Researcher: A phenylalanine on a helix stands out at this site, among hydrophobic strand residues and acidic loops. The target is a GCN5-related N-acetyltransferase from Arcticibacter.

Target sequence: MLITPRLILRPLCTEDAYRIHLIRSDKDLNKYLDRRISTGIADAEAHILMIENLVKKKQSMNWAIVEKEEDILIGTIGFWNFDVENEIVEIGYELLPSYQGKGLMIEAMKQVIKFGFEQMNAQSITAFPSVENRKSIALLERAKFSNAHTGSIILNPHESFMNMATYILNR

Starting minibinder, 69 residues: RLNFGADPREAAIATEEEIRRAEVSRPELDQIMDEVLGEARDAGDDVLLALLLRLYWILSEEYDEAEAR

Backbone model:
Amino acid sequence: MLITPRLILRPLCTEDAYRIHLIRSDKDLNKYLDRRISTGIADAEAHILMIENLVKKKQSMNWAIVEKEEDILIGTIGFWNFDVENEIVEIGYELLPSYQGKGLMIEAMKQVIKFGFEQMNAQSITAFPSVENRKSIALLERAKFSNAHTGSIILNPHESFMNMATYILNR
Amino acid sequence: RLNFGADPREAAIATEEEIRRAEVSRPELDQIMDEVLGEARDAGDDVLLALLLRLYWILSEEYDEAEAR
Repeated sequence: MLITPRLILRPLCTEDAYRIHLIRSDKDLNKYLDRRISTGIADAEAHILMIENLVKKKQSMNWAIVEKEEDILIGTIGFWNFDVENEIVEIGYELLPSYQGKGLMIEAMKQVIKFGFEQMNAQSITAFPSVENRKSIALLERAKFSNAHTGSIILNPHESFMNMATYILNR
Repeated sequence: RLNFGADPREAAIATEEEIRRAEVSRPELDQIMDEVLGEARDAGDDVLLALLLRLYWILSEEYDEAEAR
């Protein structure tokens, strides 16, 4: 569990399914993502259980972002795609649109980045935003990530590498 | 299988295309990815390593989805 001035970052639980469904079915949040859209609470429950299994296997770390004042889940943040030998992790995050623009995600990211470097012994943290996702790119730059390359080459339009930027933060 | 003189993005895309064209089994995917991740790691190419890790995660989800059908 991580604590910030306005947020509690805690593990997901199946009681979060409704709020997770809201995130994973939101058209704007999924606009730049190539992932399965949640069709109901059962899909969200299955997703939560899948994440819990990945965390148990030490293949992910994942947090619900809970706003302290109203005690509600407003987003998620976590690490994925670990390489234990090189200690590289990928960061992913999302925040419901009504909570964006208030500095909440950068507040969460700073604590999660610190956790990644200090508790998980990560040497590098990576992110792969769509080149069109200006909000995510601005957020990464505020968090001091560096653009490794612009993702202007498109060799396979169906694959996840299309229109993807590569950002990296070294310890 | 890796082409270390190439751009890391192009190398990762070529790896993905080859895996998809060959329609490998899940154990074959795991073996191929172990090899290419090891090669990227040995070369010290952190960008390529990160891209291949993301590719492996993407493909693993697709195999799990297909199996659930």

Modeller: Every structure here is a prediction, and every change in binding is computed from it rather than measured. Each round mutates the running best, initially the starting design, which has no reliable placement on the target.

Researcher: What does p.Arg9Phe + p.Ile13Pro + p.Asp46Asn + p.Leu51Asn do?

Modeller: It is expected to reduce affinity. Proline may disrupt helix 1, but neither design docks convincingly, so contacts cannot explain the result.

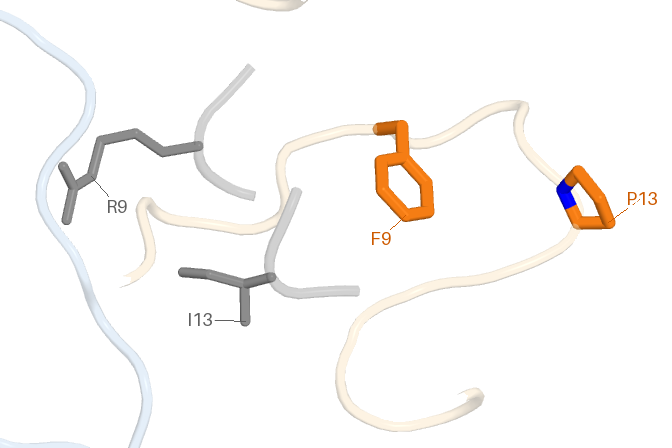
Mutations p.Arg9Phe + p.Ile13Pro, old binder overlaid on the new pose, with old side chains gray and new ones orange; target residues, blue in close-ups, are too distant to draw. Each close-up shows one of several predicted models, with close polar atoms joined by dashes; only those that persist from model to model count as bonds in the text.

Researcher: And p.Glu17Tyr + p.Arg41Tyr + p.Arg54Leu?

Modeller: A weaker binder is expected. Each helix trades a charged residue for a more hydrophobic one, and the placement stays uncertain.

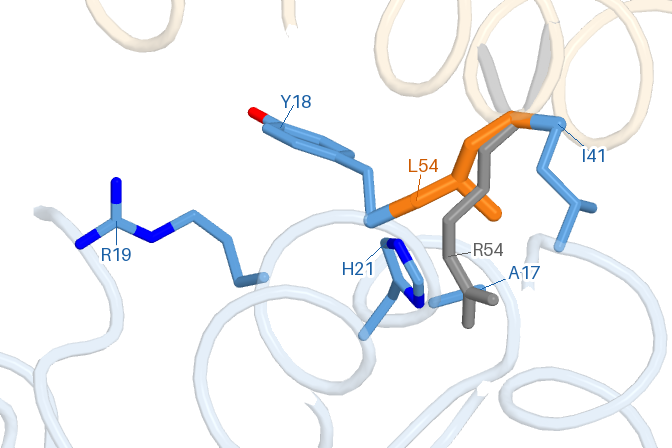
Mutation p.Arg54Leu, old binder overlaid on the new pose, with target Tyr18, Arg19 and His21.

Researcher: How about p.Glu17Ala + p.Arg20Ala + p.Ala50Lys?

Modeller: Affinity is expected to fall. Helix 1 sheds charged side chains and helix 3 gains one, with no dependable interface to interpret.

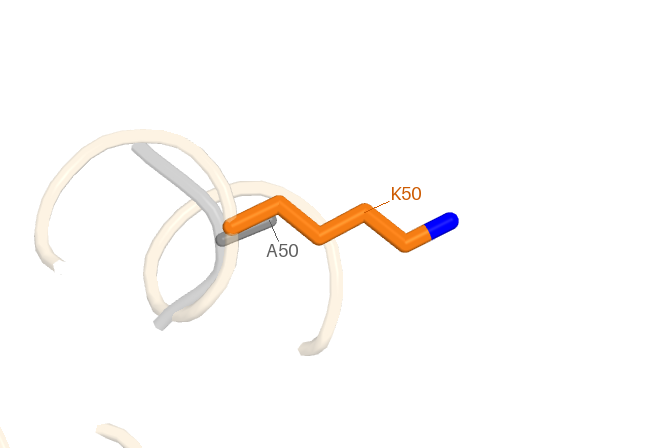
Mutation p.Ala50Lys, old binder overlaid on the new pose, with no target residue near enough to draw.

Researcher: What of p.Ala12Pro + p.Glu16Gln + p.Arg54Lys?

Modeller: This is expected to be a weaker binder too. Proline lacks the backbone hydrogen that helices rely on, a possible cause, though the docking remains unresolved.

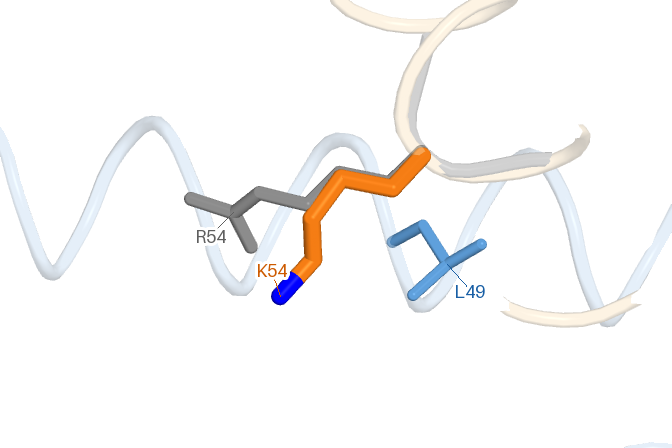
Mutation p.Arg54Lys, old binder overlaid on the new pose, with target Leu49.

Researcher: And p.Glu16Asp + p.Asp46Ser + p.Leu51Phe?

Modeller: Reduced affinity is expected. A shorter acid on helix 1, with serine and an aromatic ring on helix 3, yields no trustworthy contacts.

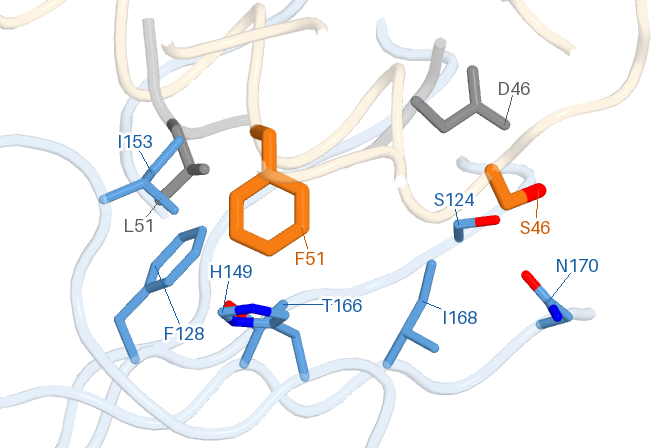
Mutations p.Leu51Phe + p.Asp46Ser with target Phe128, His149 and Ile168.

Researcher: What does p.Glu16Leu + p.Leu53Gln + p.Ile58Phe give?

Modeller: It is expected to bind more weakly. Hydrophobic surface is redistributed across helices 1 and 3 without settling the pose.

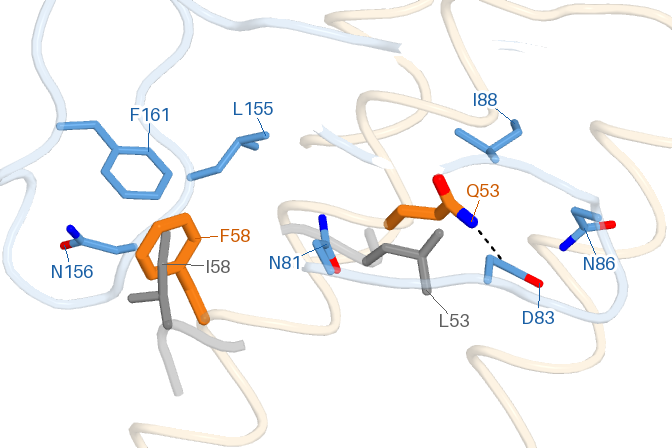
Mutations p.Leu53Gln + p.Ile58Phe with target Asn81, Asp83 and Phe161.

Researcher: And p.Arg9Met + p.Glu16Asp + p.Asp46Glu + p.Leu51Val?

Modeller: Affinity is expected to stay about the same. These changes to helices 1 and 3 leave the docking undefined, and the starting design remains the running best.

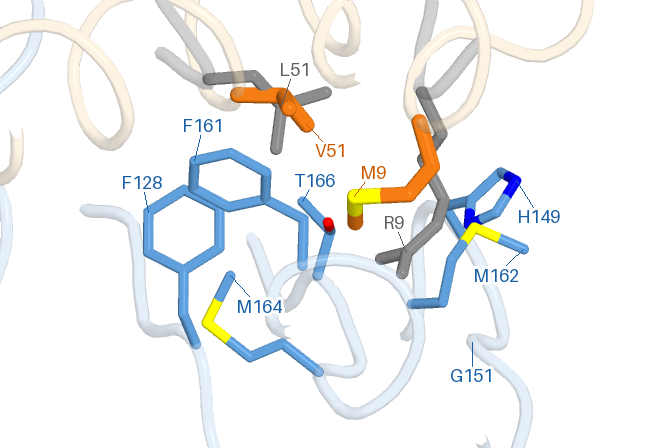
Mutations p.Arg9Met + p.Leu51Val with target Phe128, His149 and Phe161.

Researcher: How about p.Arg9His + p.Glu10Asp + p.Val47Ile + p.Leu49Val?

Modeller: This is expected to enhance affinity, and becomes the running best. A credible pose emerges. His9, on helix 1, rests against the target's His149 and Ile153. On helix 3, Ile47 meets target Ile168, while Val49 lies against target Asp83 and Ile88. Asp10 has no lasting partner. Branched hydrophobic side chains plausibly suit those strand isoleucines, but no single mutation can take the credit.

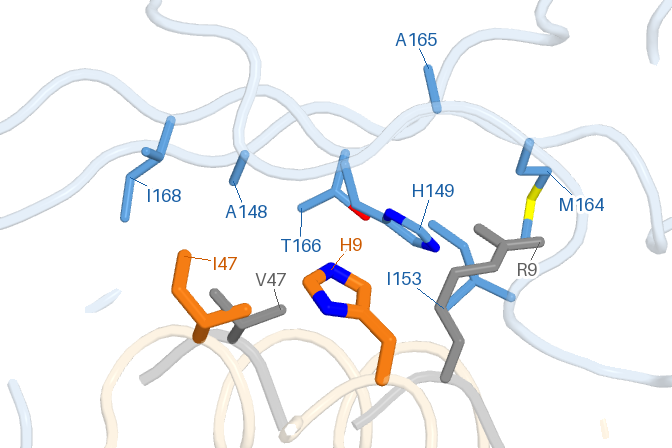
Mutations p.Arg9His + p.Val47Ile with target His149, Ile153 and Ile168.

Researcher: What of p.His9Phe + p.Leu51Ala + p.Arg54Ile + p.Leu55Ala?

Modeller: A much weaker binder is expected, and the pose becomes uncertain again. In the running best, helix 3 sets Leu51 and Arg54 against target Phe128, and Arg54 also touches target Met164 and forms a salt bridge with target Glu90. Leu55 only grazes the target. Isoleucine cannot replace that charge pairing, which may matter, as may losing His9.

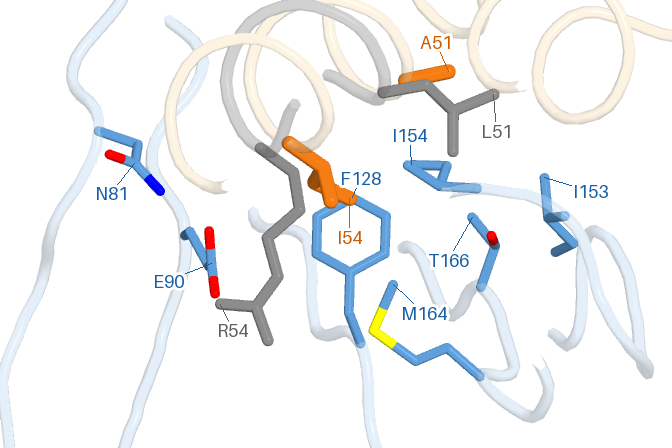
Mutations p.Arg54Ile + p.Leu51Ala, overlaid on the earlier pose, with target Glu90, Phe128 and Met164.

Researcher: And p.Asp46Ile + p.Leu51Ala + p.Trp57Ser?

Modeller: These are expected to enhance affinity greatly, and are carried forward. All lie on helix 3. Ile46 replaces an acid beside target Ile88, probably a better hydrophobic match, and also reaches target Asn86. Ala51 touches target Phe161, the helical phenylalanine, where leucine touches target Phe128. Ser57 hydrogen bonds to target Asn81, which tryptophan merely leans on, and contacts target Trp80.

The binder also shifts: helix 1 leaves the target's Ile153 and Leu155 for its Phe161 and Met162. Smaller side chains may permit this reseating, though their separate contributions are unknown.

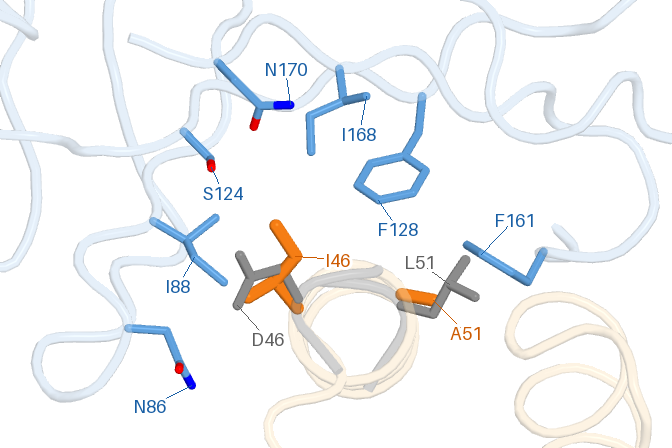
Mutations p.Asp46Ile + p.Leu51Ala with target Asn86, Ile88, Phe128 and Phe161.

Researcher: What does p.Asp7Ala + p.Arg41Lys do?

Modeller: Affinity is expected to drop sharply. Alanine removes the hydrogen bond from loop residue Asp7 to target His149. On helix 2, Lys41 keeps the salt bridge to target Asp83 but loses arginine's contact with target Glu85. Either loss could matter; conserving charge need not conserve packing.

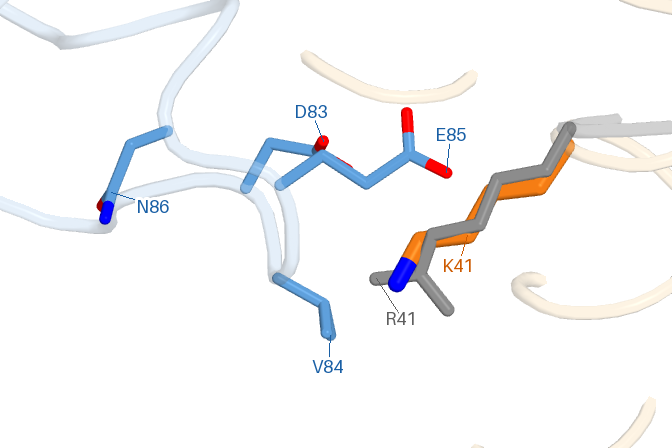
Mutation p.Arg41Lys with target Asp83 and Glu85.

Researcher: How about p.Ala12Val + p.Arg54His?

Modeller: This is expected to be a stronger binder, and is the new running best. Val12, on helix 1, keeps alanine's contact with target Phe161 while offering more hydrophobic surface. His54 gives up arginine's salt bridges to target Glu90 and Glu159 and its contact with target Trp80. Instead it hydrogen bonds to Glu90, still nestling against the target's Phe128, Phe161 and Met164. Binder Ala50 now reaches Phe128 too. A compact polar ring may suit this partly aromatic hollow, although valine could account for the gain.

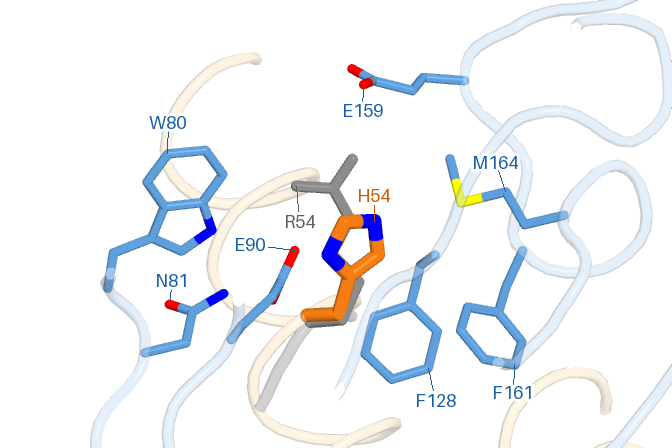
Mutation p.Arg54His with target Glu90, Phe128, Phe161 and Met164.

Researcher: And p.Ile13Val + p.Ala22Asn + p.Tyr56Arg?

Modeller: That is expected to reduce affinity greatly. The pose shifts, taking position 13, on helix 1, from target Met162 to target Leu155. His9 and Val12 lose target Phe161, and Glu16 loses target Ser160. New contacts with the target's Asp34, Arg36 and Glu85 apparently fail to compensate. Positions 22 and 56 have no stable partners before or after, so the cause of the shift is unclear.

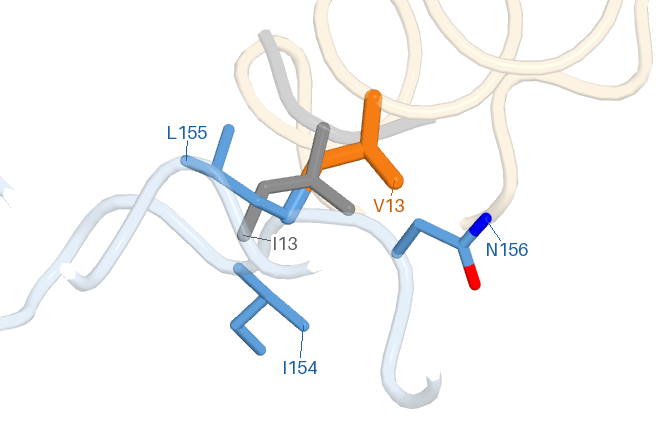
Mutation p.Ile13Val, old binder overlaid on the new pose, with target Ile154, Leu155 and Asn156.

Researcher: What of p.Glu17Gly + p.Arg41Gln + p.Leu53Tyr + p.Glu61Leu?

Modeller: A far weaker binder is expected. Neutral Gln41 loses the salt bridge to target Asp83. Tyr53 touches Asp83 but drops leucine's contact with target Asn81, and nearby binder residues Val49 and Ala50 lose their packing. Glycine at peripheral position 17 may loosen helix 1. Together these seem to outweigh any relief from removing Glu61's charge near target Glu159.

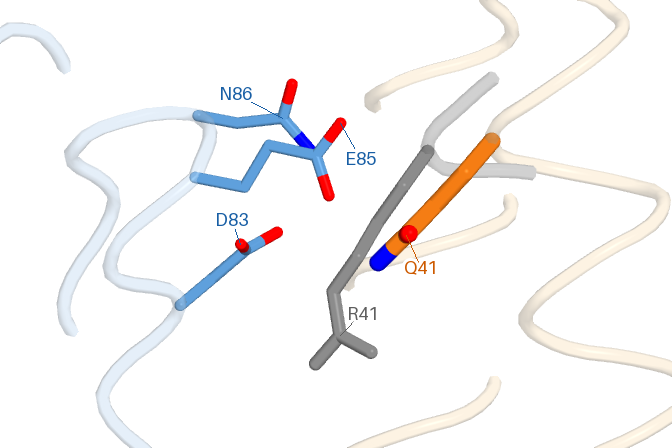
Mutation p.Arg41Gln with target Asp83, Glu85 and Asn86.

Researcher: And p.His9Arg + p.Ile13Lys + p.Arg20Met + p.Arg41Ile?

Modeller: Greatly reduced affinity is expected, with no reliable pose left. In the running best, His9 hydrogen bonds to target His149 and the backbone of target Met164, and joins Ile13 against target Met162. Long cationic side chains probably fit poorly there. Arg20 only brushes the target, but replacing Arg41 also sacrifices its salt bridge, so the blame cannot be apportioned.

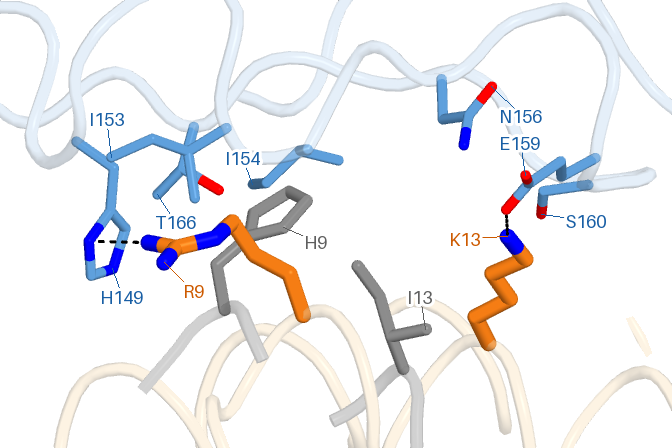
Mutations p.His9Arg + p.Ile13Lys with target His149, Ile153 and Glu159.

Researcher: What does p.Ile46Asp + p.His54Arg + p.Ile58Ser give?

Modeller: It is expected to be a much weaker binder, again without convincing docking. Positions 46 and 54 revert to their starting residues, and serine replaces Ile58, which lies against target Glu159 and Met164. Helix 3's binding face may become too polar.

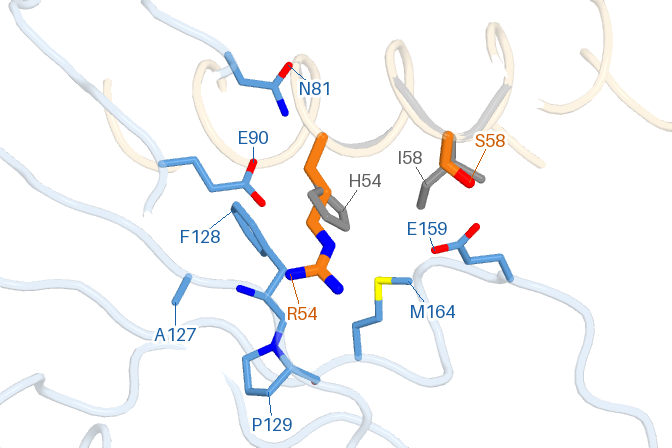
Mutations p.His54Arg + p.Ile58Ser, overlaid on the earlier pose, with target Glu90, Phe128, Glu159 and Met164.

Researcher: How about p.Ile13Met + p.Glu17Asp + p.Ser57Ala?

Modeller: Affinity is expected to decline. Met13 preserves contact with target Met162, while Asp17 loses glutamate's marginal touch there. Ala57 lacks the hydroxyl that bonds to target Asn81, and Asp7's hydrogen bond to target His149 also disappears. Those polar losses are a plausible explanation.

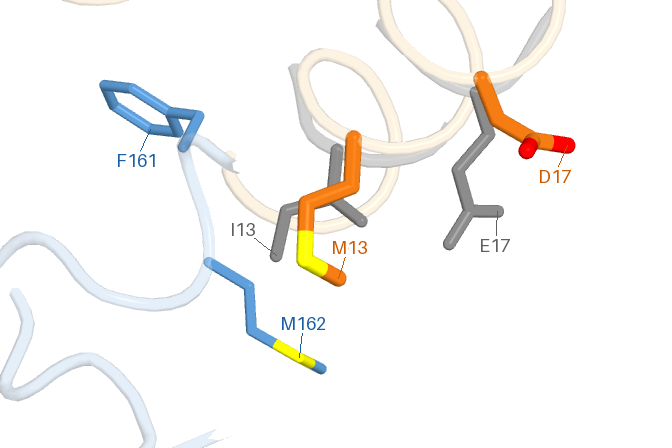
Mutations p.Ile13Met + p.Glu17Asp with target Phe161 and Met162.

Researcher: And p.Ile13Val + p.Ile58Met + p.Glu61Gln?

Modeller: These are expected to enhance affinity, and are kept. Val13 retains target Met162 and adds target Phe161, so valine here need not displace helix 1. Met58 trades the target's Glu159 and Met164 for its Ser160 and Phe161, while His54 loses Met164. Further along helix 3, Gln61 removes a likely repulsion from target Glu159, hydrogen bonds to the backbone of target Asp34 and touches target Arg35. Both packing and charge relief may contribute.

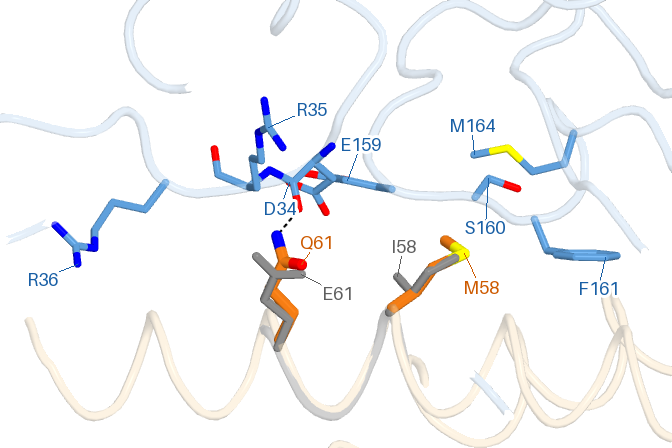
Mutations p.Ile58Met + p.Glu61Gln with target Asp34, Arg35, Glu159, Ser160 and Phe161.

Researcher: Which design is best overall?

Modeller: The one from that round, expected to be a far stronger binder than the start, with a confidently predicted interface. It carries p.Arg9His + p.Glu10Asp + p.Ala12Val + p.Ile13Val + p.Asp46Ile + p.Val47Ile + p.Leu49Val + p.Leu51Ala + p.Arg54His + p.Trp57Ser + p.Ile58Met + p.Glu61Gln.

Final sequence: RLNFGADPHDAVVATEEEIRRAEVSRPELDQIMDEVLGEARDAGDIILVAALLHLYSMLSQEYDEAEAR

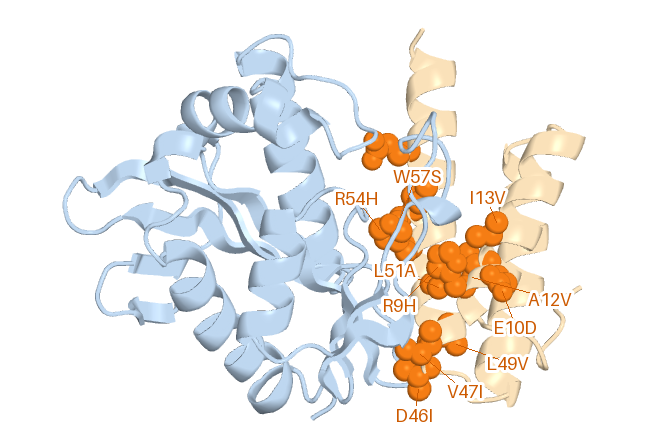
The final complex, target pale blue and binder pale orange, with side chains that differ from the start as orange spheres.

Researcher: What does this target want from a binder?

Modeller: The predictions favor surrounding target Phe161 from helices 1 and 3, using modest hydrophobic side chains at binder positions 12 and 13, alanine at 51 and methionine at 58. They also favor branched hydrophobic residues at 46, 47 and 49, facing target Ile88 and Ile168.

The preferred polar anchors are histidine at 9 for target His149 and nearby backbone, histidine at 54 for target Glu90, arginine at 41 for target Asp83, serine at 57 for target Asn81, and neutral glutamine at 61 amid the target's acids.

They disfavor combinations that remove these anchors, put positive charges at 9 and 13, return an acid to 46, or place proline or glycine in helix 1. Because the mutations come in groups, each preference at a single position remains an inference.